Substitutions in a nanobody directed at a bacterial DUF4387 protein

The target is a bacterial DUF4387 domain-containing protein.

Target sequence: MATATQPLTAFAKVIRSKNSGPFELTFDVMFDEDAPYLFVKRSGVINVENVAAAYSIMASDVLVCTAFDAARAFKITIKRPVSSGDLMDRDVYGCQQHVPLTRLQIPA

Starting nanobody, numbered sequentially along the chain: QLQLVESGGGLVQAGGSMRLSCAASRNQRRYLVGWHRQAPGKQRELVAKIFYEYYIYADSVKGRFTISRDNTKNTVYLQMNSLKVEDTAVYYCAAEDLVTERTYWGQGTQVTVSS

Co-folded model of the target and the binder:
Amino acid sequence: MATATQPLTAFAKVIRSKNSGPFELTFDVMFDEDAPYLFVKRSGVINVENVAAAYSIMASDVLVCTAFDAARAFKITIKRPVSSGDLMDRDVYGCQQHVPLTRLQIPA
Amino acid sequence: QLQLVESGGGLVQAGGSMRLSCAASRNQRRYLVGWHRQAPGKQRELVAKIFYEYYIYADSVKGRFTISRDNTKNTVYLQMNSLKVEDTAVYYCAAEDLVTERTYWGQGTQVTVSS
């Protein structure tokens, strides 16, 4: 069994989202410890292509996808998907907008 | 410094099973731990690695080998089932400290699979 068996949340302390503008959504993926942060960073699982695929958007709609070593965190900003009625708009408190990120698989 | 000691190698018949142990001198939860092997005349290759609950196997051993960890004993295991002659190699345990990028190696243990 040569696949990742753990969601991103098994390693990250906090994954959260907020609206960062009328058409922008920002996610913070934060870690308590250096080792799991560096493991996830080196795996390359968090990248523009994987984020775009997870949210069914174009790569050009991923505006920020950046690691911050000092904070042991990744910041991801995407263009907001189309309006109320989409799956993304069901999360009125922002607590479920990060769920597609949690399903990313760590590559070998 | 982290010290690793492999054990459990030896001679086994094809189709048999064997478990290798990699005992660490201290807790290795923070380390990316892997088993590598080197057959005569070949380059060393990754067999399996484990970090937290994440694990990877080489295609040649998938379904036959299982890597696991017992944190109370600071030990990582490689359970090898359905052994084949081509699994004959010296098996090395390696632990990488992801923070310092330092890798610690064991001395190796010989596994010989006879037909």

All structures and effects on binding described here are computed predictions, not laboratory measurements.

1. The first variant carries Y55R in the binder's CDR2, where the tyrosine only grazes target T3. For Y55R, the model expects binding to stay about the same. The arginine brushes target T3 and A4, so neither side chain appears to contribute much in this setting. The starting design remains the best so far.

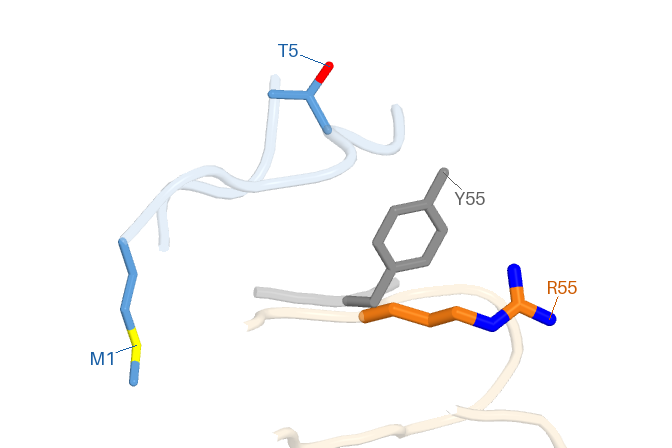
Y55R near target M1 and T5, with the old side chain in gray, the new one in orange and target residues in blue. The close-ups each come from a single predicted structure, whose polar contacts are dashed; the description keeps to bonds found in a majority of the models.

2. L32W enlarges a CDR1 leucine that lies just within reach of target R42. The prediction for L32W: far worse binding. The model cannot place this variant on the target with confidence, so its contacts are unknown. The indole ring may need more room than the site offers, and L32 is kept.

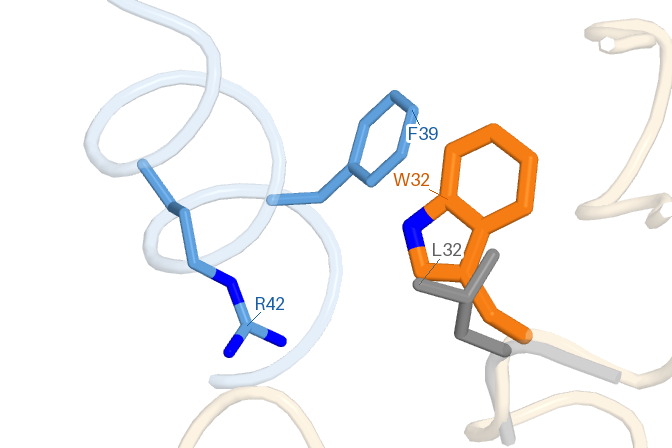
L32W laid onto the earlier design's pose, with target F39 and R42.

3. Y54L replaces a CDR2 tyrosine that rests against target A4, F39 and I106 and hydrogen-bonds to the backbone of target P107. Next to the best design so far, the Y54L variant is predicted to bind worse. No reliable pose emerges. One possibility is that a branched side chain fits awkwardly in a space that accepts a flat ring. The substitution is dropped.

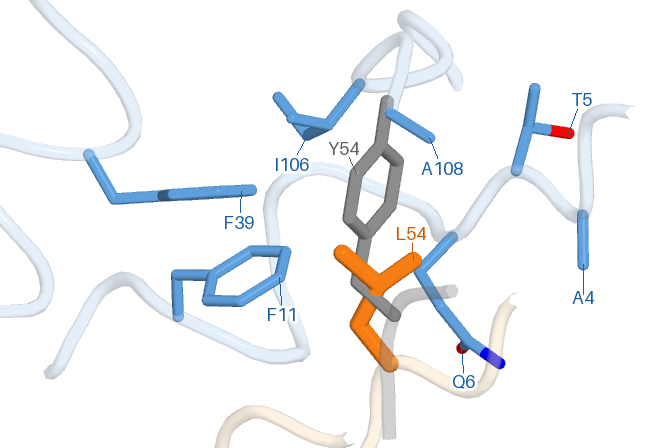
Y54L with target A4, T5, Q6, F11, F39, I106 and A108.

4. Consider Y54I, which removes the same ring contacts and hydrogen bond but branches closer to the backbone. It is predicted to hurt binding. The pose is again uncertain, though the result suggests that a hydrophobic side chain does not necessarily suit these hydrophobic neighbors. The starting design stands.

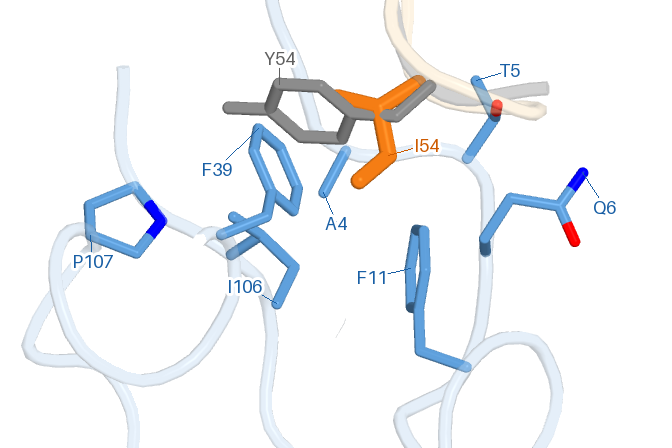
Y54I laid onto the earlier design's pose, with target A4, T5, Q6, F11, F39, I106 and P107.

5. R30K exchanges one positive side chain for another in CDR1, where the arginine makes marginal contact with target A35. With R30K in the binder, predicted affinity roughly holds. The lysine is just as loosely engaged with A35, as seems reasonable for another long, flexible cation. Elsewhere, binder Y55 gains a backbone-to-backbone hydrogen bond with target A4, and binder I56 meets target M1. These additions bring no clear benefit, and R30K is not kept.

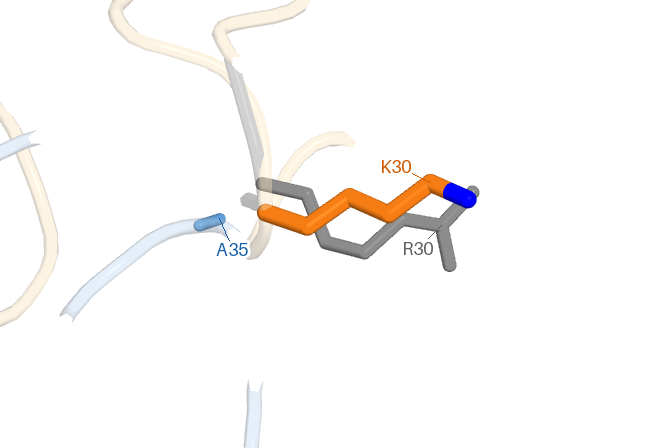
R30K beside target A35.

6. E53D shortens an acidic CDR2 residue that lightly touches target Q6. For E53D, the model expects little change in binding. The aspartate forms a backbone hydrogen bond with Q6, and binder Y55 settles against target A4. A hydrogen bond at a protein surface often just replaces one to water, which may explain the even result. E53 stays.

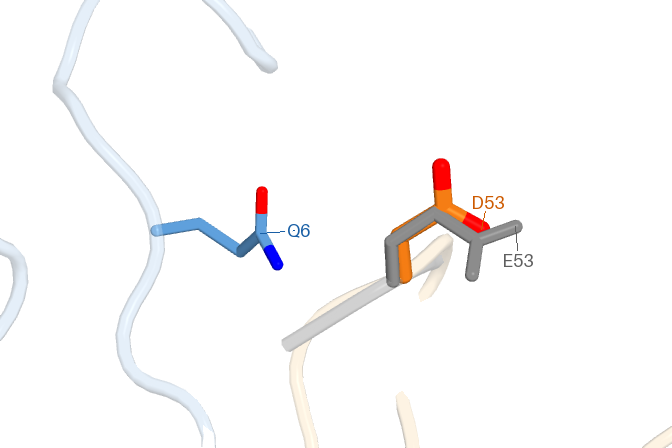
E53D beside target Q6.

7. R30F puts an aromatic ring in place of the arginine that skims target A35. The computed verdict on R30F: much weaker binding. There is no dependable pose to inspect, but since lysine is tolerated, the position may need a polar side chain or lack room for a rigid ring. The variant is set aside.

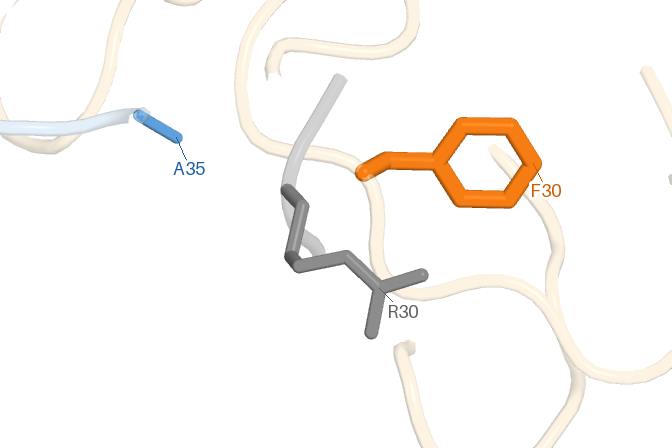
R30F laid onto the earlier design's pose, with target A35.

8. L98W alters a CDR3 leucine that packs against target F39. Compared with the best design so far, the L98W variant is expected to bind far worse. The model finds no convincing placement for it. Tryptophan is plausibly too bulky to lie against the target helix as leucine does, and L98 is retained.

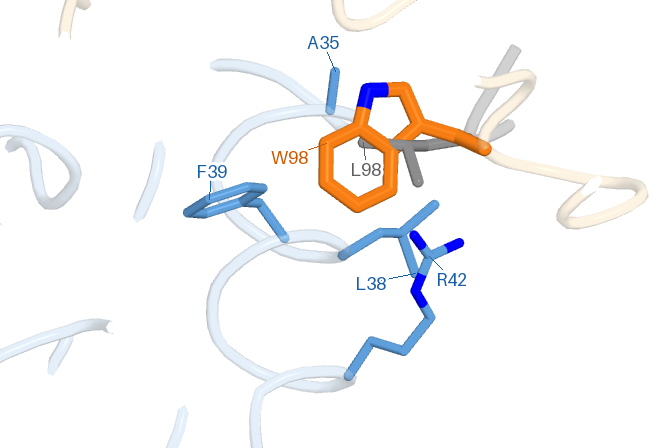
L98W with target A35, L38, F39 and R42.

9. Now take E96Q, which neutralizes the CDR3 glutamate that forms a salt bridge with target R42. It leaves predicted binding essentially unchanged. The glutamine holds no steady contact with the target, but binder E101 now pairs with R42. Binder L98 also gains a backbone hydrogen bond with R42 and packing against target A35. The nearby acid seems to compensate for the lost charge. With no net gain, E96 stays.

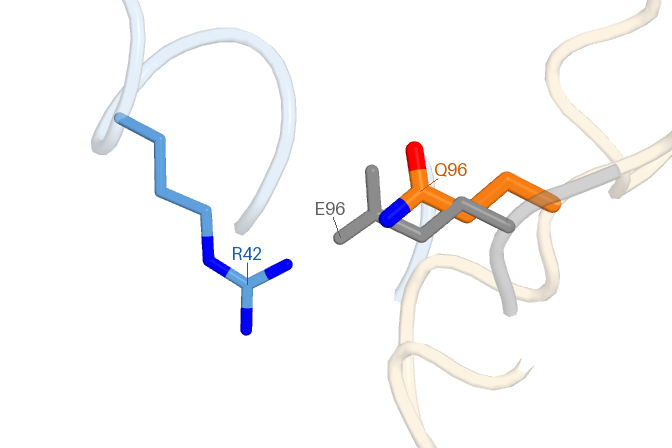
E96Q beside target R42.

10. R30L offers an aliphatic side chain where the binder's arginine has only glancing contact with target A35. When R30L is introduced, predicted affinity falls sharply. The bound arrangement is uncertain. Because leucine fares as poorly as phenylalanine, lost polarity is a likelier common cause than ring shape. The starting design is still the best so far.

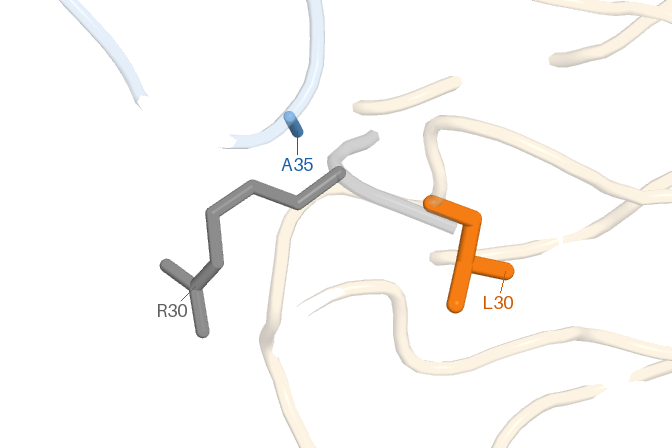
R30L laid onto the earlier design's pose, with target A35.

11. R30N replaces the same arginine, at the fringe of target A35, with a short, neutral amide. For R30N, the model expects binding to rise. The asparagine hydrogen-bonds to target E33 and packs against A35, which binder L98 now contacts too. A compact polar group probably lets CDR1 sit close to the start of the target helix while finding a hydrogen-bonding partner. This variant becomes the best design so far.

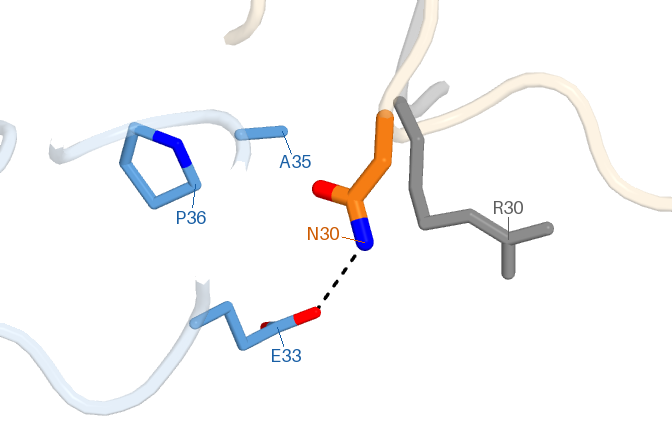
R30N with target E33, A35 and P36.

12. F51I, made in the design carrying R30N, changes a CDR2 phenylalanine that nestles among target F11, A35, P36 and F39. The prediction for F51I: far worse binding. No trustworthy pose results. The smaller, branched isoleucine presumably cannot cover this hydrophobic patch as the ring does, and F51 is kept.

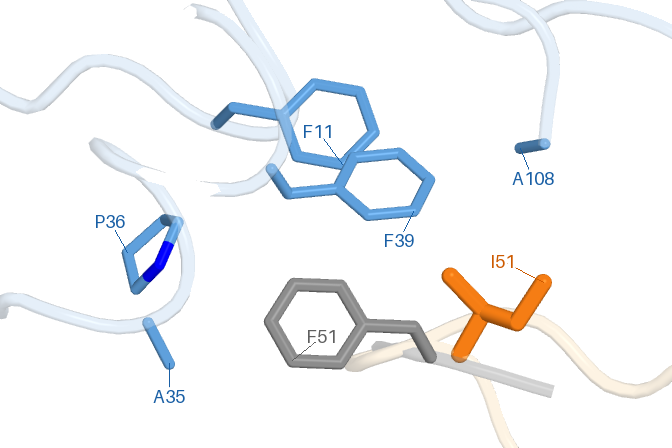
F51I with target F11, A35, P36, F39 and A108.

13. F51W instead enlarges the ring that lies against target F11, A35, P36 and F39. Next to the best design so far, the F51W variant is modelled as binding far worse. It too cannot be placed with confidence. Aromatic character alone appears insufficient, and the patch may select for size and shape as well. The substitution is dropped.

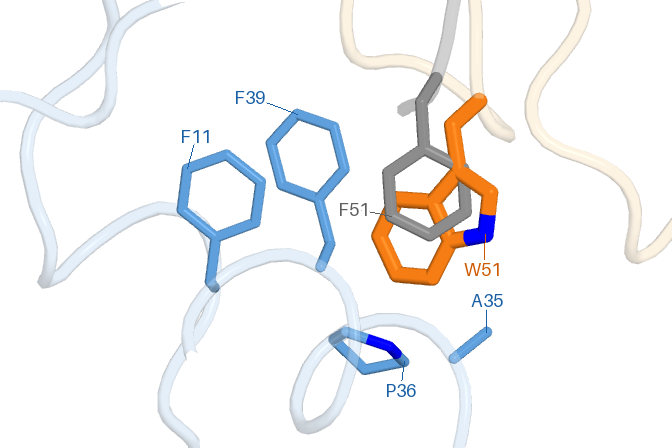
F51W with target F11, A35, P36 and F39.

14. Consider Y54A, which trims the CDR2 tyrosine to a methyl group. In the best design so far, that tyrosine contacts target F39, P107 and A108 and hydrogen-bonds to the P107 backbone. The substitution is predicted to help binding. Alanine packs only against A108, but binder E53, Y55 and Y57 now rest on target Q6, T3 and A2, respectively. Binder L46 loses its contact with target M1, and binder D59 its hydrogen bond to the backbone of target A2. A small residue may let CDR2 settle along the target's N-terminal segment in a way that tyrosine, leucine and isoleucine do not, although the last two were tried without R30N. Y54A is carried forward.

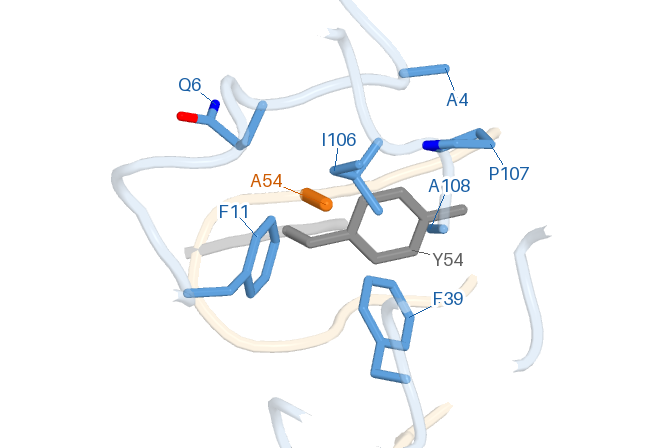
Y54A with target A4, Q6, F11, F39, I106, P107 and A108.

15. Y57T replaces the CDR2 tyrosine that now leans on target A2. With Y57T in the binder, predicted affinity rises. The threonine hydrogen-bonds to the backbone of A2, in part through its own backbone, and binder framework residue K62 gains contact with target M1. Removing the ring probably lets the two main chains approach and pair. Y57T joins R30N and Y54A in the best design so far.

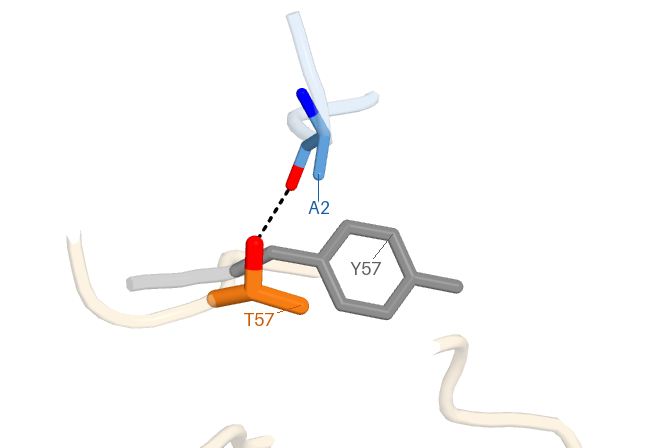
Y57T beside target A2.

16. F51M places a flexible hydrophobic chain where the binder's phenylalanine spans target F11, A35, P36 and F39. For F51M, the model expects binding to fall steeply. Methionine still reaches A35 and F39 but loses F11 and P36, and binder I56 parts from target A108. As with isoleucine and tryptophan, the likely cause is a poorer match to the shape of the patch. F51 stays.

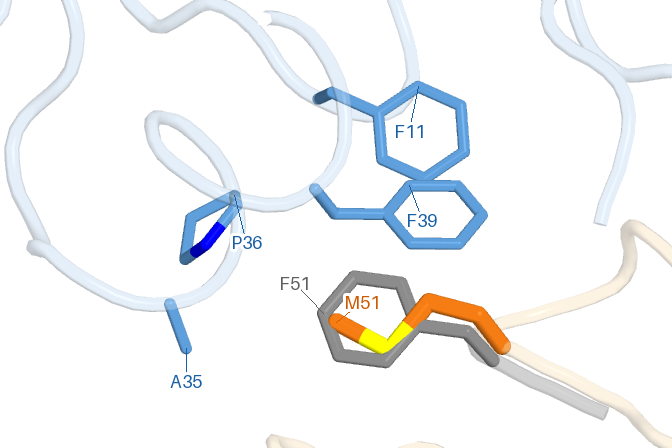
F51M with target F11, A35, P36 and F39.

The best design overall carries R30N, Y54A and Y57T. It is predicted to bind far better than the starting nanobody, and its interface is modelled with confidence.

Final sequence: QLQLVESGGGLVQAGGSMRLSCAASRNQRNYLVGWHRQAPGKQRELVAKIFYEAYITADSVKGRFTISRDNTKNTVYLQMNSLKVEDTAVYYCAAEDLVTERTYWGQGTQVTVSS

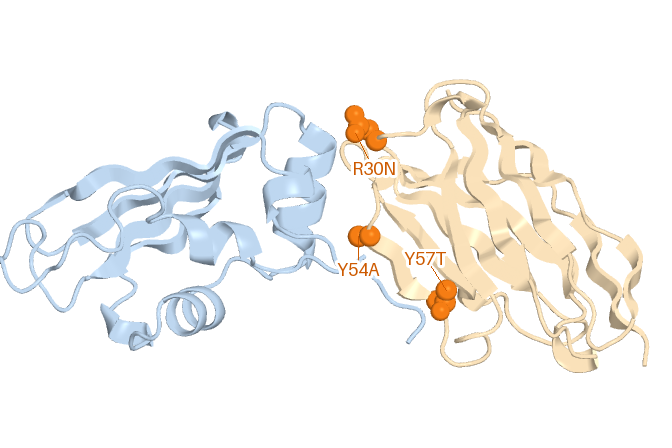
The whole final complex, with the target in pale blue, the binder in pale orange and the side chains changed by R30N, Y54A and Y57T as orange spheres.

Against this target, the predictions favor an interface built around CDR2. Binder position 51 calls for phenylalanine, which covers target F11, A35, P36 and F39 with binder Y52 alongside. Smaller residues are preferred at binder positions 54 and 57: alanine against target Q6 and A108, and threonine at the backbone of target A2. Between them, binder Y55 pairs its backbone with target A4, and binder I56 contacts target T3 and A108.

In CDR1, the predictions favor a short polar residue at position 30, where asparagine engages target E33 and A35 while binder R29 forms a salt bridge with E33. In CDR3, binder L98 lies on target F39, and binder V99 on target D34 and L38. Binder E96 pairs with target R42, a role that binder E101 appears able to take over.

The binder substitutions to avoid, as modelled, are tryptophan at 32 or 98, leucine or phenylalanine at 30, leucine or isoleucine at 54, and isoleucine, methionine or tryptophan at 51. Close fit and backbone pairing appear to serve this surface better than added hydrophobic bulk.